Scientist: The target is bleomycin resistance protein from Alphaproteobacteria: MPDDVEPEAVAARLTAAHPQLFTTDMTRSCTFFTQQLGFSIGFLHGDPPFYGQVTRDGICLNLRHVDAMPFTGNIRETDHLLSAYVVVSDVEALYAECRARGAGLHQPLTTQPWDTRDFVVRDPDGNLILFASG

The starting nanobody, numbered sequentially, is: QVQLVESGGGLVQPGGSLRLSCAASGFTIDDYIMNWYRQVPGQGLEWVTSISSDGSTNYADSVKGRFTVSRDNPKSTVSLQMNSLKPEDTGVYYCMAVKLYRPHNKHWGQGTQVTVSS

Predicted starting complex, target first:
């Protein structure tokens, strides 16, 4: 018969997720995230760079160069296809900051029926990034 | 066990030069992208440069042509040669190592102070 106390197992925990965004122009993408969304470069790889990361407040978004975006037309815009969903401690303050920096919007700051507030920015490659209250 | 230690910071006059070093222990840097950041007073943490395992380099626009990053894998060190220093280069400089394709695992140094006094 099993009679031993099993060692207390530490359950596996997921600790981070890093969305990977595609871009046809790494410099333009990095400029957008740093200047319009207040991110910093995490790193760049390659010459010219073809892989990199932008970071802010511990949130990481990876950037991968592609020769052509794998989407045809404007389906991300018309169908509201998000590349990332980011939860924010003070979404109103972030919205004001992004507006002051000139970020392009897909959706202005809106109170949703489920009582969250969110807005969606559009990067130069058509990636949609949602920022929402916690 | 894993550690990055920066050195070579100090006080210099505008137009001067400094060479920073970052020494790794507890791991080898061969497969890492090595990075320099700086914390400038009154600003957030600013990326300065990356040097990849294949030797490719990338620089922030504010330092291109003045700073040169290099790596010595056998010695597990990365260097930052900083020339034509300006007061706006003042800050605490940090070394960071991240593995290509596993960018969640970042190792940071403790920083070294660079002061460019006009």
């Amino acid at each position: 018969m099993p009679d031993d106390v099993e060692p207390e197992a530490v359950a596996a925990r997921l600790t981070a997720a890093h969305p990977q965004l595609f871009t046809t122009d790494m410099t333009r993408s990095c400029t957008f995230f740093t200047q319009q969304l207040g991110f910093s470069i995490g790193f760049l790889h390659g010459d010219p760079p073809f892989y990199g990361q932008v970071t802010r407040d511990g949130i990481c978004l990876n950037l991968r160069h592609v020769d052509a975006m794998p989407f045809t037309g404007n389906i991300r815009e018309t169908d509201h296809l998000l590349s990332a969903y980011v939860v924010v401690s003070d979404v109103e303050a972030l919205y004001a900051e992004c507006r002051a920096r000139g970020a392009g919007l897909h959706q202005p700051l809106t109170t949703q029926p489920w009582d969250t507030r969110d807005f969606v920015v559009r990067d130069p490659d058509g990636n949609l990034i949602l920022f929402a209250s916690g | 066990q894993v550690q990055l230690v920066e050195s070579g910071g100090g006080l210099v006059q505008p137009g001067g030069s400094l060479r920073l070093s970052c020494a790794a222990s507890g791991f080898t840097i061969d497969d890492y992208i090595m990075n320099w950041y700086r914390q400038v007073p009154g600003q957030g943490l600013e990326w300065v440069t990356s040097i990849s395992s294949d030797g490719s380099t990338n620089y922030a626009d504010s330092v291109k042509g003045r700073f040169t990053v290099s790596r010595d894998n056998p010695k597990s060190t990365v260097s930052l040669q900083m020339n034509s220093l300006k007061p706006e280069d003042t800050g605490v400089y940090y070394c960071m190592a991240v593995k290509l394709y596993r960018p969640h695992n970042k190792h940071w140094g403790q920083g070294t102070q660079v002061t460019v006094s006009s």

Colleague: All structures and binding effects here are computed, not measured.

Scientist: The first round pairs I33L in CDR1 with S50K in CDR2. I33 rests against target F43 and H45, and S50 hydrogen-bonds to the target's L44 backbone. Better binder or worse?

Colleague: Far worse, by prediction, with no reliable pose. Lysine may be too long for that spot, but either mutation could be responsible.

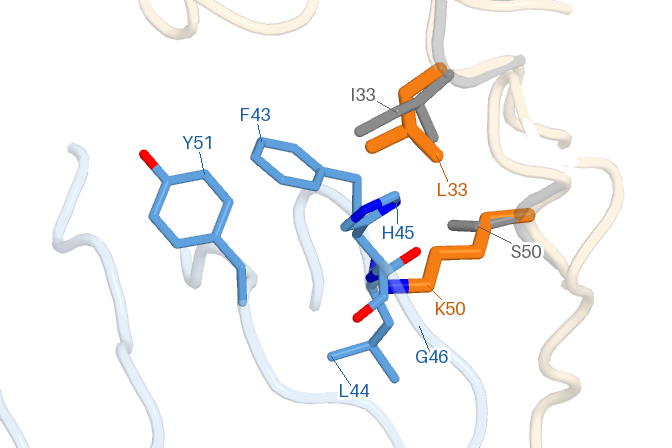
I33L and S50K overlaid on the parent's pose near target F43, L44 and H45, with old side chains gray, new ones orange and target residues blue. Dashes in these pictures mark polar contacts in a single prediction; the discussion ignores those that don't recur across predictions.

Scientist: What happens to binding with I33W alone, at that same contact with target F43 and H45?

Colleague: Predicted binding gets much weaker, and no convincing complex forms. Tryptophan's double ring probably needs more room than the site offers.

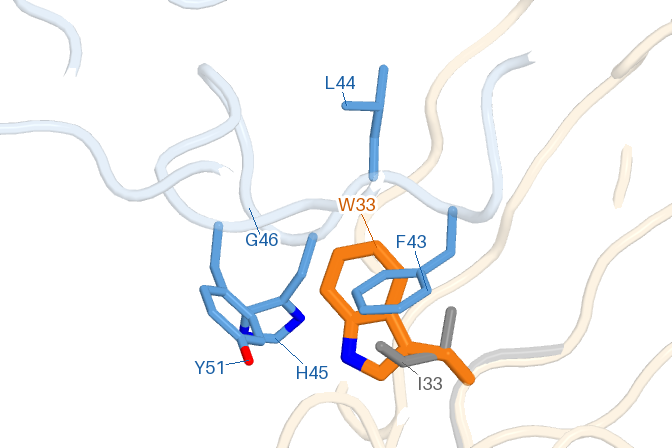
I33W overlaid on the parent's pose near target F43 and H45.

Scientist: In CDR3, K106 hydrogen-bonds to target Q53. Is K106L worth pursuing?

Colleague: Not for binding, which is predicted to stay about level. Leucine makes no lasting target contact, so that hydrogen bond seems dispensable.

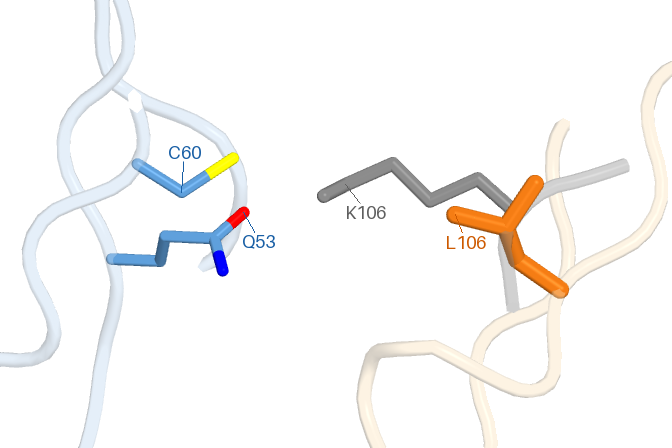
K106L beside target Q53 and C60.

Scientist: N35 in CDR1 grazes target G42 and F43, and D54 in CDR2 grazes target H45. Do N35L and D54L together make the binder less sticky?

Colleague: Yes, far less in the prediction, with no trustworthy pose. Both trade polar groups for greasy ones, and their effects can't be separated.

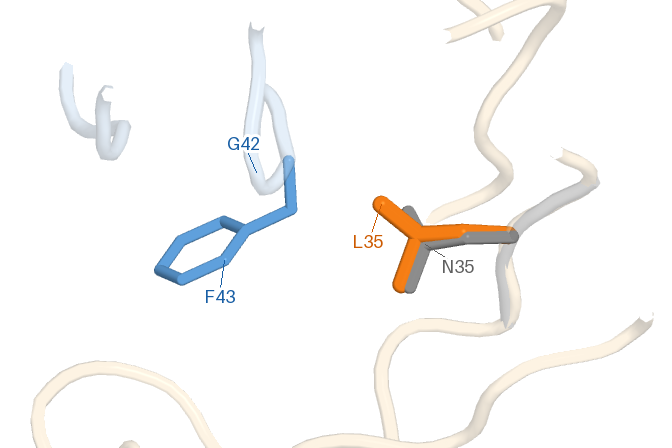
N35L overlaid on the parent's pose near target G42 and F43.

Scientist: R102 in CDR3 has no stable contact with the target. What is the expected effect of R102H?

Colleague: Essentially none. Histidine doesn't engage the target either, so the starting design remains the parent.

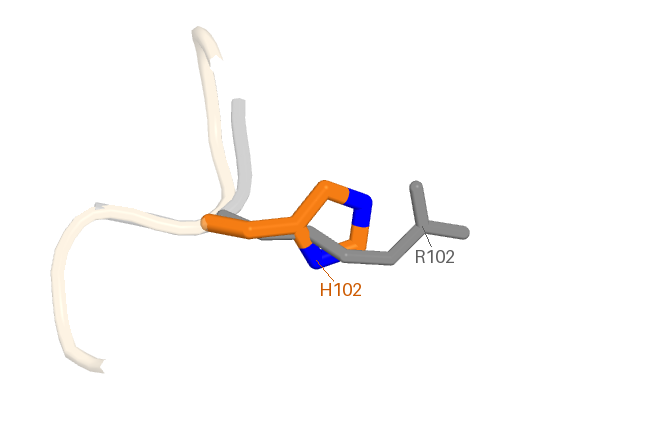
R102H, with no target residue close enough to draw.

Scientist: L100 in CDR3 lies against target H45 and Y51. Does L100P make a better or a worse binder?

Colleague: A better one, as modelled, and it becomes the parent. Proline keeps the H45 contact and loses Y51, while the hydrogen bond to the target's G46 backbone passes from binder S56 to S52. Proline restricts backbone motion, so it may steady CDR3 in a useful shape.

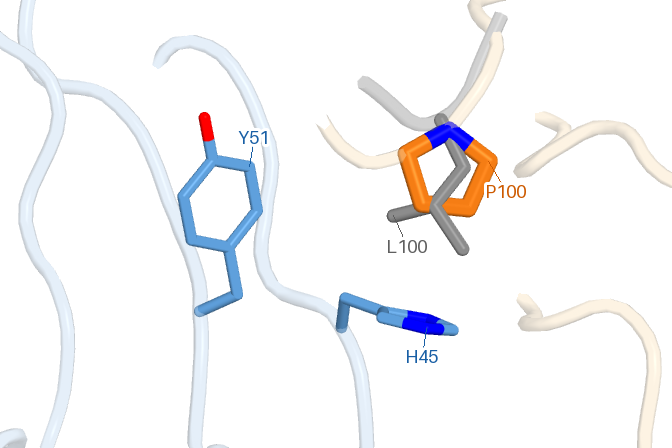
L100P beside target H45 and Y51.

Scientist: Back to I33, against target F43 and H45. What happens with I33V?

Colleague: Predicted binding improves, and valine is carried forward. It touches H45 but not F43, and binder Y37 stops packing against target G42. Lost contacts don't explain a gain, but a smaller side chain may ease crowding, which would fit the tryptophan result.

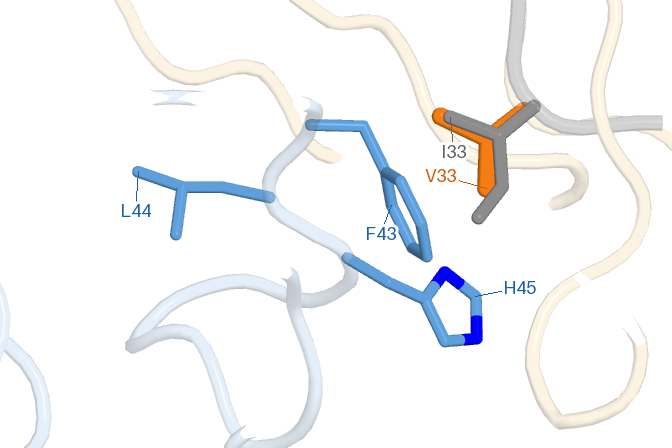
I33V beside target F43, L44 and H45.

Scientist: I29 in CDR1 makes no lasting target contact, and S53 in CDR2 only brushes target H45. Is I29F with S53G worth pursuing?

Colleague: Yes, it is predicted to bind better, and both join the parent. Neither new residue holds on to the target, so contacts offer no explanation. Loop shape may be involved, but neither mutation can be credited alone.

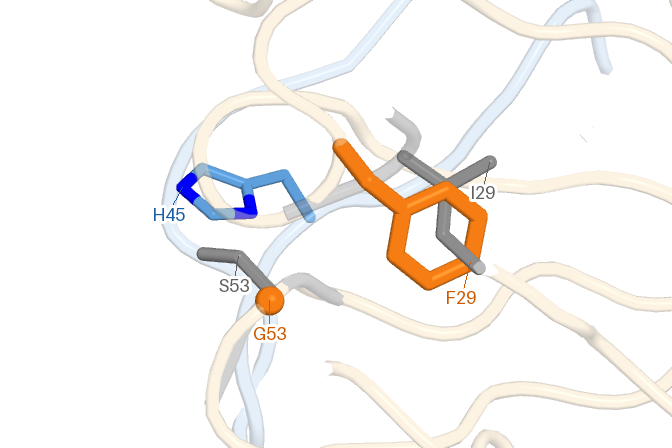
S53G and I29F, with target H45.

Scientist: S52 in CDR2 hydrogen-bonds to target H45 and the G46 backbone. Is the S52T variant less sticky?

Colleague: Yes, much less, as computed. Threonine leans on H45 without those hydrogen bonds. Its extra methyl group probably keeps the hydroxyl from sitting where serine's does.

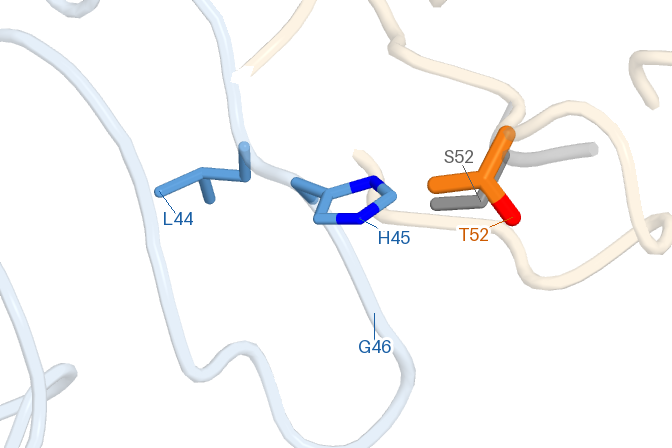
S52T beside target L44, H45 and G46.

Scientist: P103 in CDR3 sits against target F43. What should I expect from P103S?

Colleague: No real change in predicted binding, so the parent stays. Serine keeps the F43 contact and adds hydrogen bonds to target Q53 and N62. These may merely repay the cost of stripping water from the polar groups.

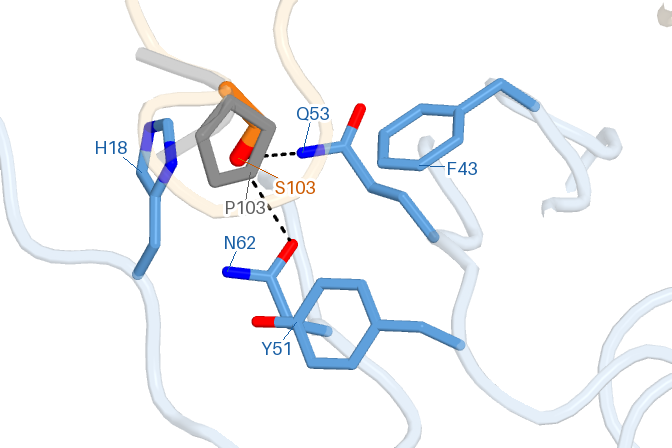
P103S among target F43, Q53 and N62.

Scientist: Now V33L with S52G. V33 touches target H45, and S52 hydrogen-bonds to that histidine and the G46 backbone. Better or worse?

Colleague: Worse, by prediction. Leucine reaches target F43 as well as H45, but glycine barely meets H45. Binder W47 gains target G42 and F43, binder Y101 gains target F50, and binder S50 stops packing on target L44. The missing hydroxyl, renewed crowding at 33, or both could outweigh the added packing.

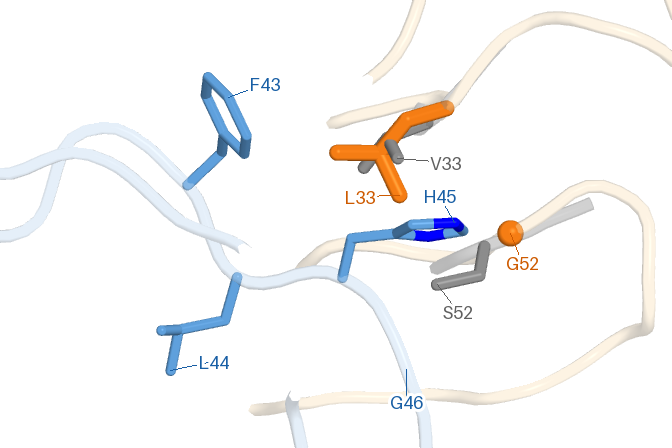
V33L and S52G beside target F43, H45 and G46.

Scientist: S56 in CDR2 lies along target G46 and D47, and P103 meets target F43. What happens with S56K plus P103A?

Colleague: Predicted binding is roughly unchanged, and neither is kept. Both retain the old contacts, and lysine shows no salt bridge to D47. These positions look tolerant, unless the effects cancel.

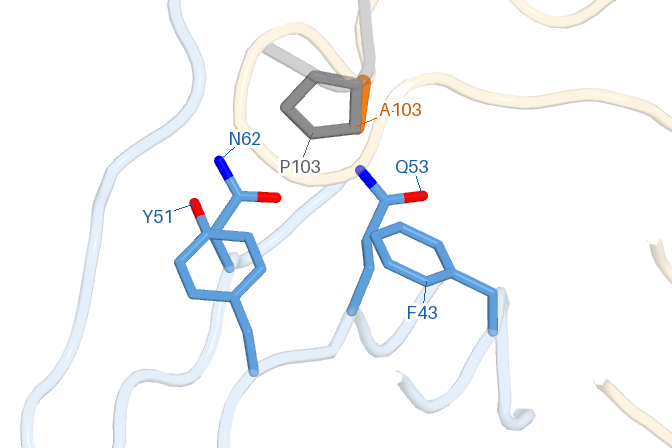
P103A near target F43, Y51, Q53 and N62.

Scientist: N58 in CDR2 contacts target L44 and P49 and hydrogen-bonds to the G46 backbone. Is N58I worth pursuing?

Colleague: No, it is predicted to bind far worse. Isoleucine touches L44, P49 and now target D47, but its side chain cannot hydrogen-bond. The amide's link to the target backbone apparently matters more than extra nonpolar contact.

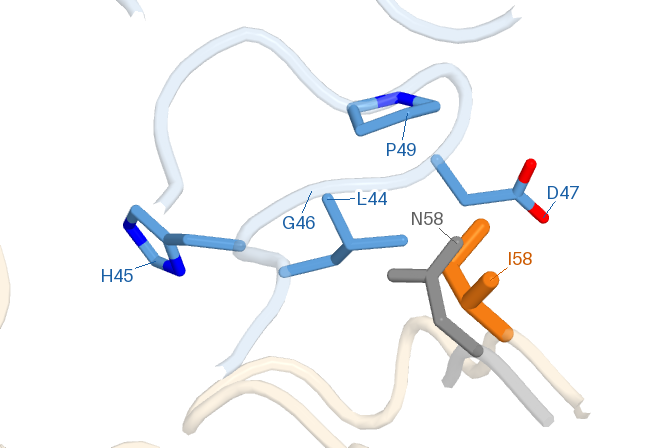
N58I beside target L44, G46, D47 and P49.

Scientist: V98 in CDR3 presses on target F43. Does V98P make the binder less sticky?

Colleague: Yes, far less in the prediction, and no dependable pose emerges. Proline lacks a backbone NH and may distort the strand leading into CDR3.

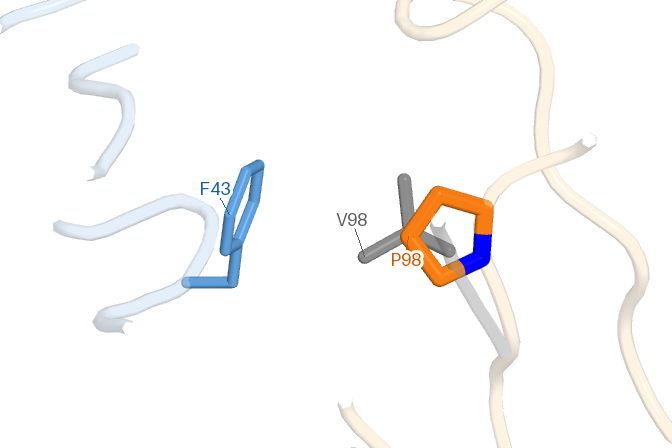
V98P overlaid on the parent's pose near target F43.

Scientist: P100 touches target H45, and P103 touches target F43. What is the expected effect of P100L with P103G?

Colleague: Binding is expected to fall sharply. Leucine regains target Y51 alongside H45, while glycine only skims target H18, F43 and Q53. The bond to the target's G46 backbone returns from binder S52 to S56, and binder V33 and S50 lose their packing on target H45 and L44, respectively. Removing both prolines may loosen CDR3. The earlier L100P gain implicates position 100, though glycine may contribute.

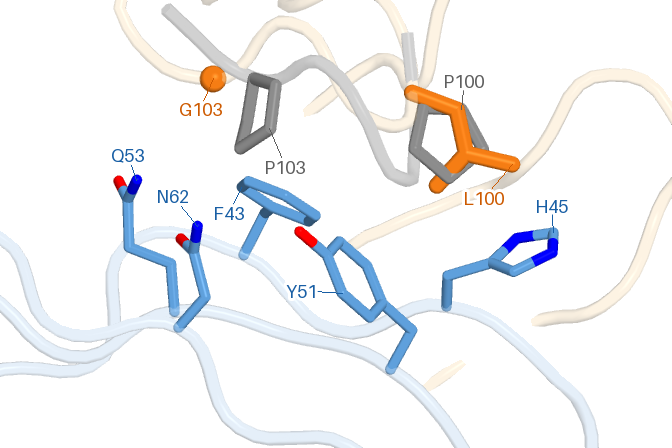
P100L and P103G near target F43, H45 and Y51.

Scientist: Take N58I with Y101F. N58 has its target L44, P49 and G46 contacts, and Y101 in CDR3 rests on target Y51. Better or worse?

Colleague: Far worse, as modelled. Phenylalanine spreads over target H45, F50 and Y51, but isoleucine keeps only L44 and P49, and binder S50 loses its packing on L44. N58I alone causes a large drop, so this says little about Y101F except that it doesn't rescue the design.

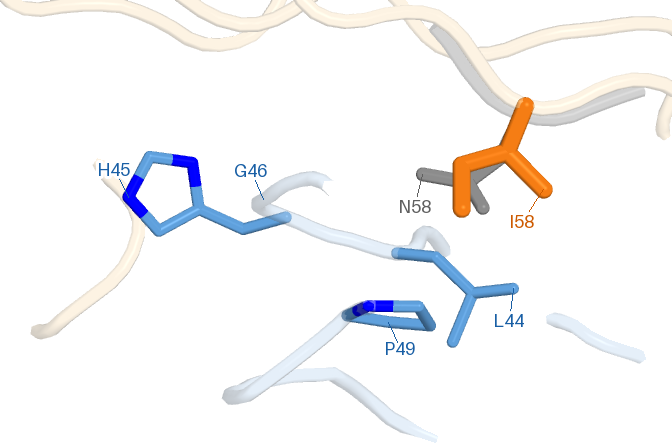
N58I beside target L44, G46 and P49.

Scientist: N35 only lightly touches target G42 and F43. What happens with N35H?

Colleague: Predicted binding weakens greatly, with no credible pose. Such faint contacts don't explain that. The ring may crowd the interface or disturb the nanobody's own packing, and the earlier pair containing N35L also loses its pose.

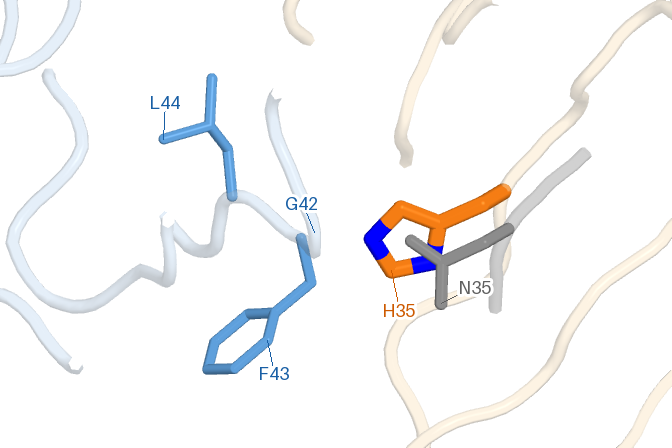
N35H overlaid on the parent's pose near target G42, F43 and L44.

Scientist: Which design comes out best overall?

Colleague: The one carrying I29F, I33V, S53G and L100P. It is predicted to bind far better than the start, with moderate confidence in its interface: QVQLVESGGGLVQPGGSLRLSCAASGFTFDDYVMNWYRQVPGQGLEWVTSISGDGSTNYADSVKGRFTVSRDNPKSTVSLQMNSLKPEDTGVYYCMAVKPYRPHNKHWGQGTQVTVSS

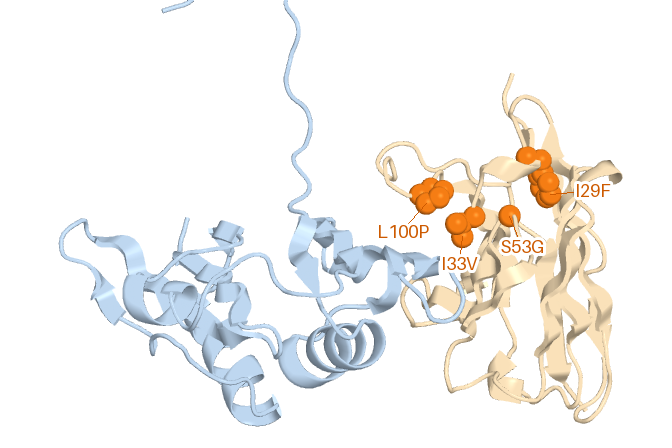
The final complex, with the target pale blue, the binder pale orange and the changed side chains as orange spheres.

Scientist: So what does this target want from a binder?

Colleague: The predictions favor a close fit along the target strand from I41 to H45 and the loop after it, with hydrogen bonds to its backbone. Binder Y37 bonds to target G42, S50 to L44, and S52 and N58 to G46, with S52 also bonding to the H45 side chain. Framework W47 covers target I41 and L44, although neither it nor Y37 is varied.

Around target F43 and H45, the predictions favor compact binder residues: valine at 33 and 98, and proline at 100. F29 and G53 are supported only as a pair. Binder positions 56, 102, 103 and 106 look more forgiving, though glycine at 103 is suspect.

They argue against bulk at 33, replacing N35, proline at 98, and giving up the hydrogen bonds of S52 or N58 for more nonpolar contact.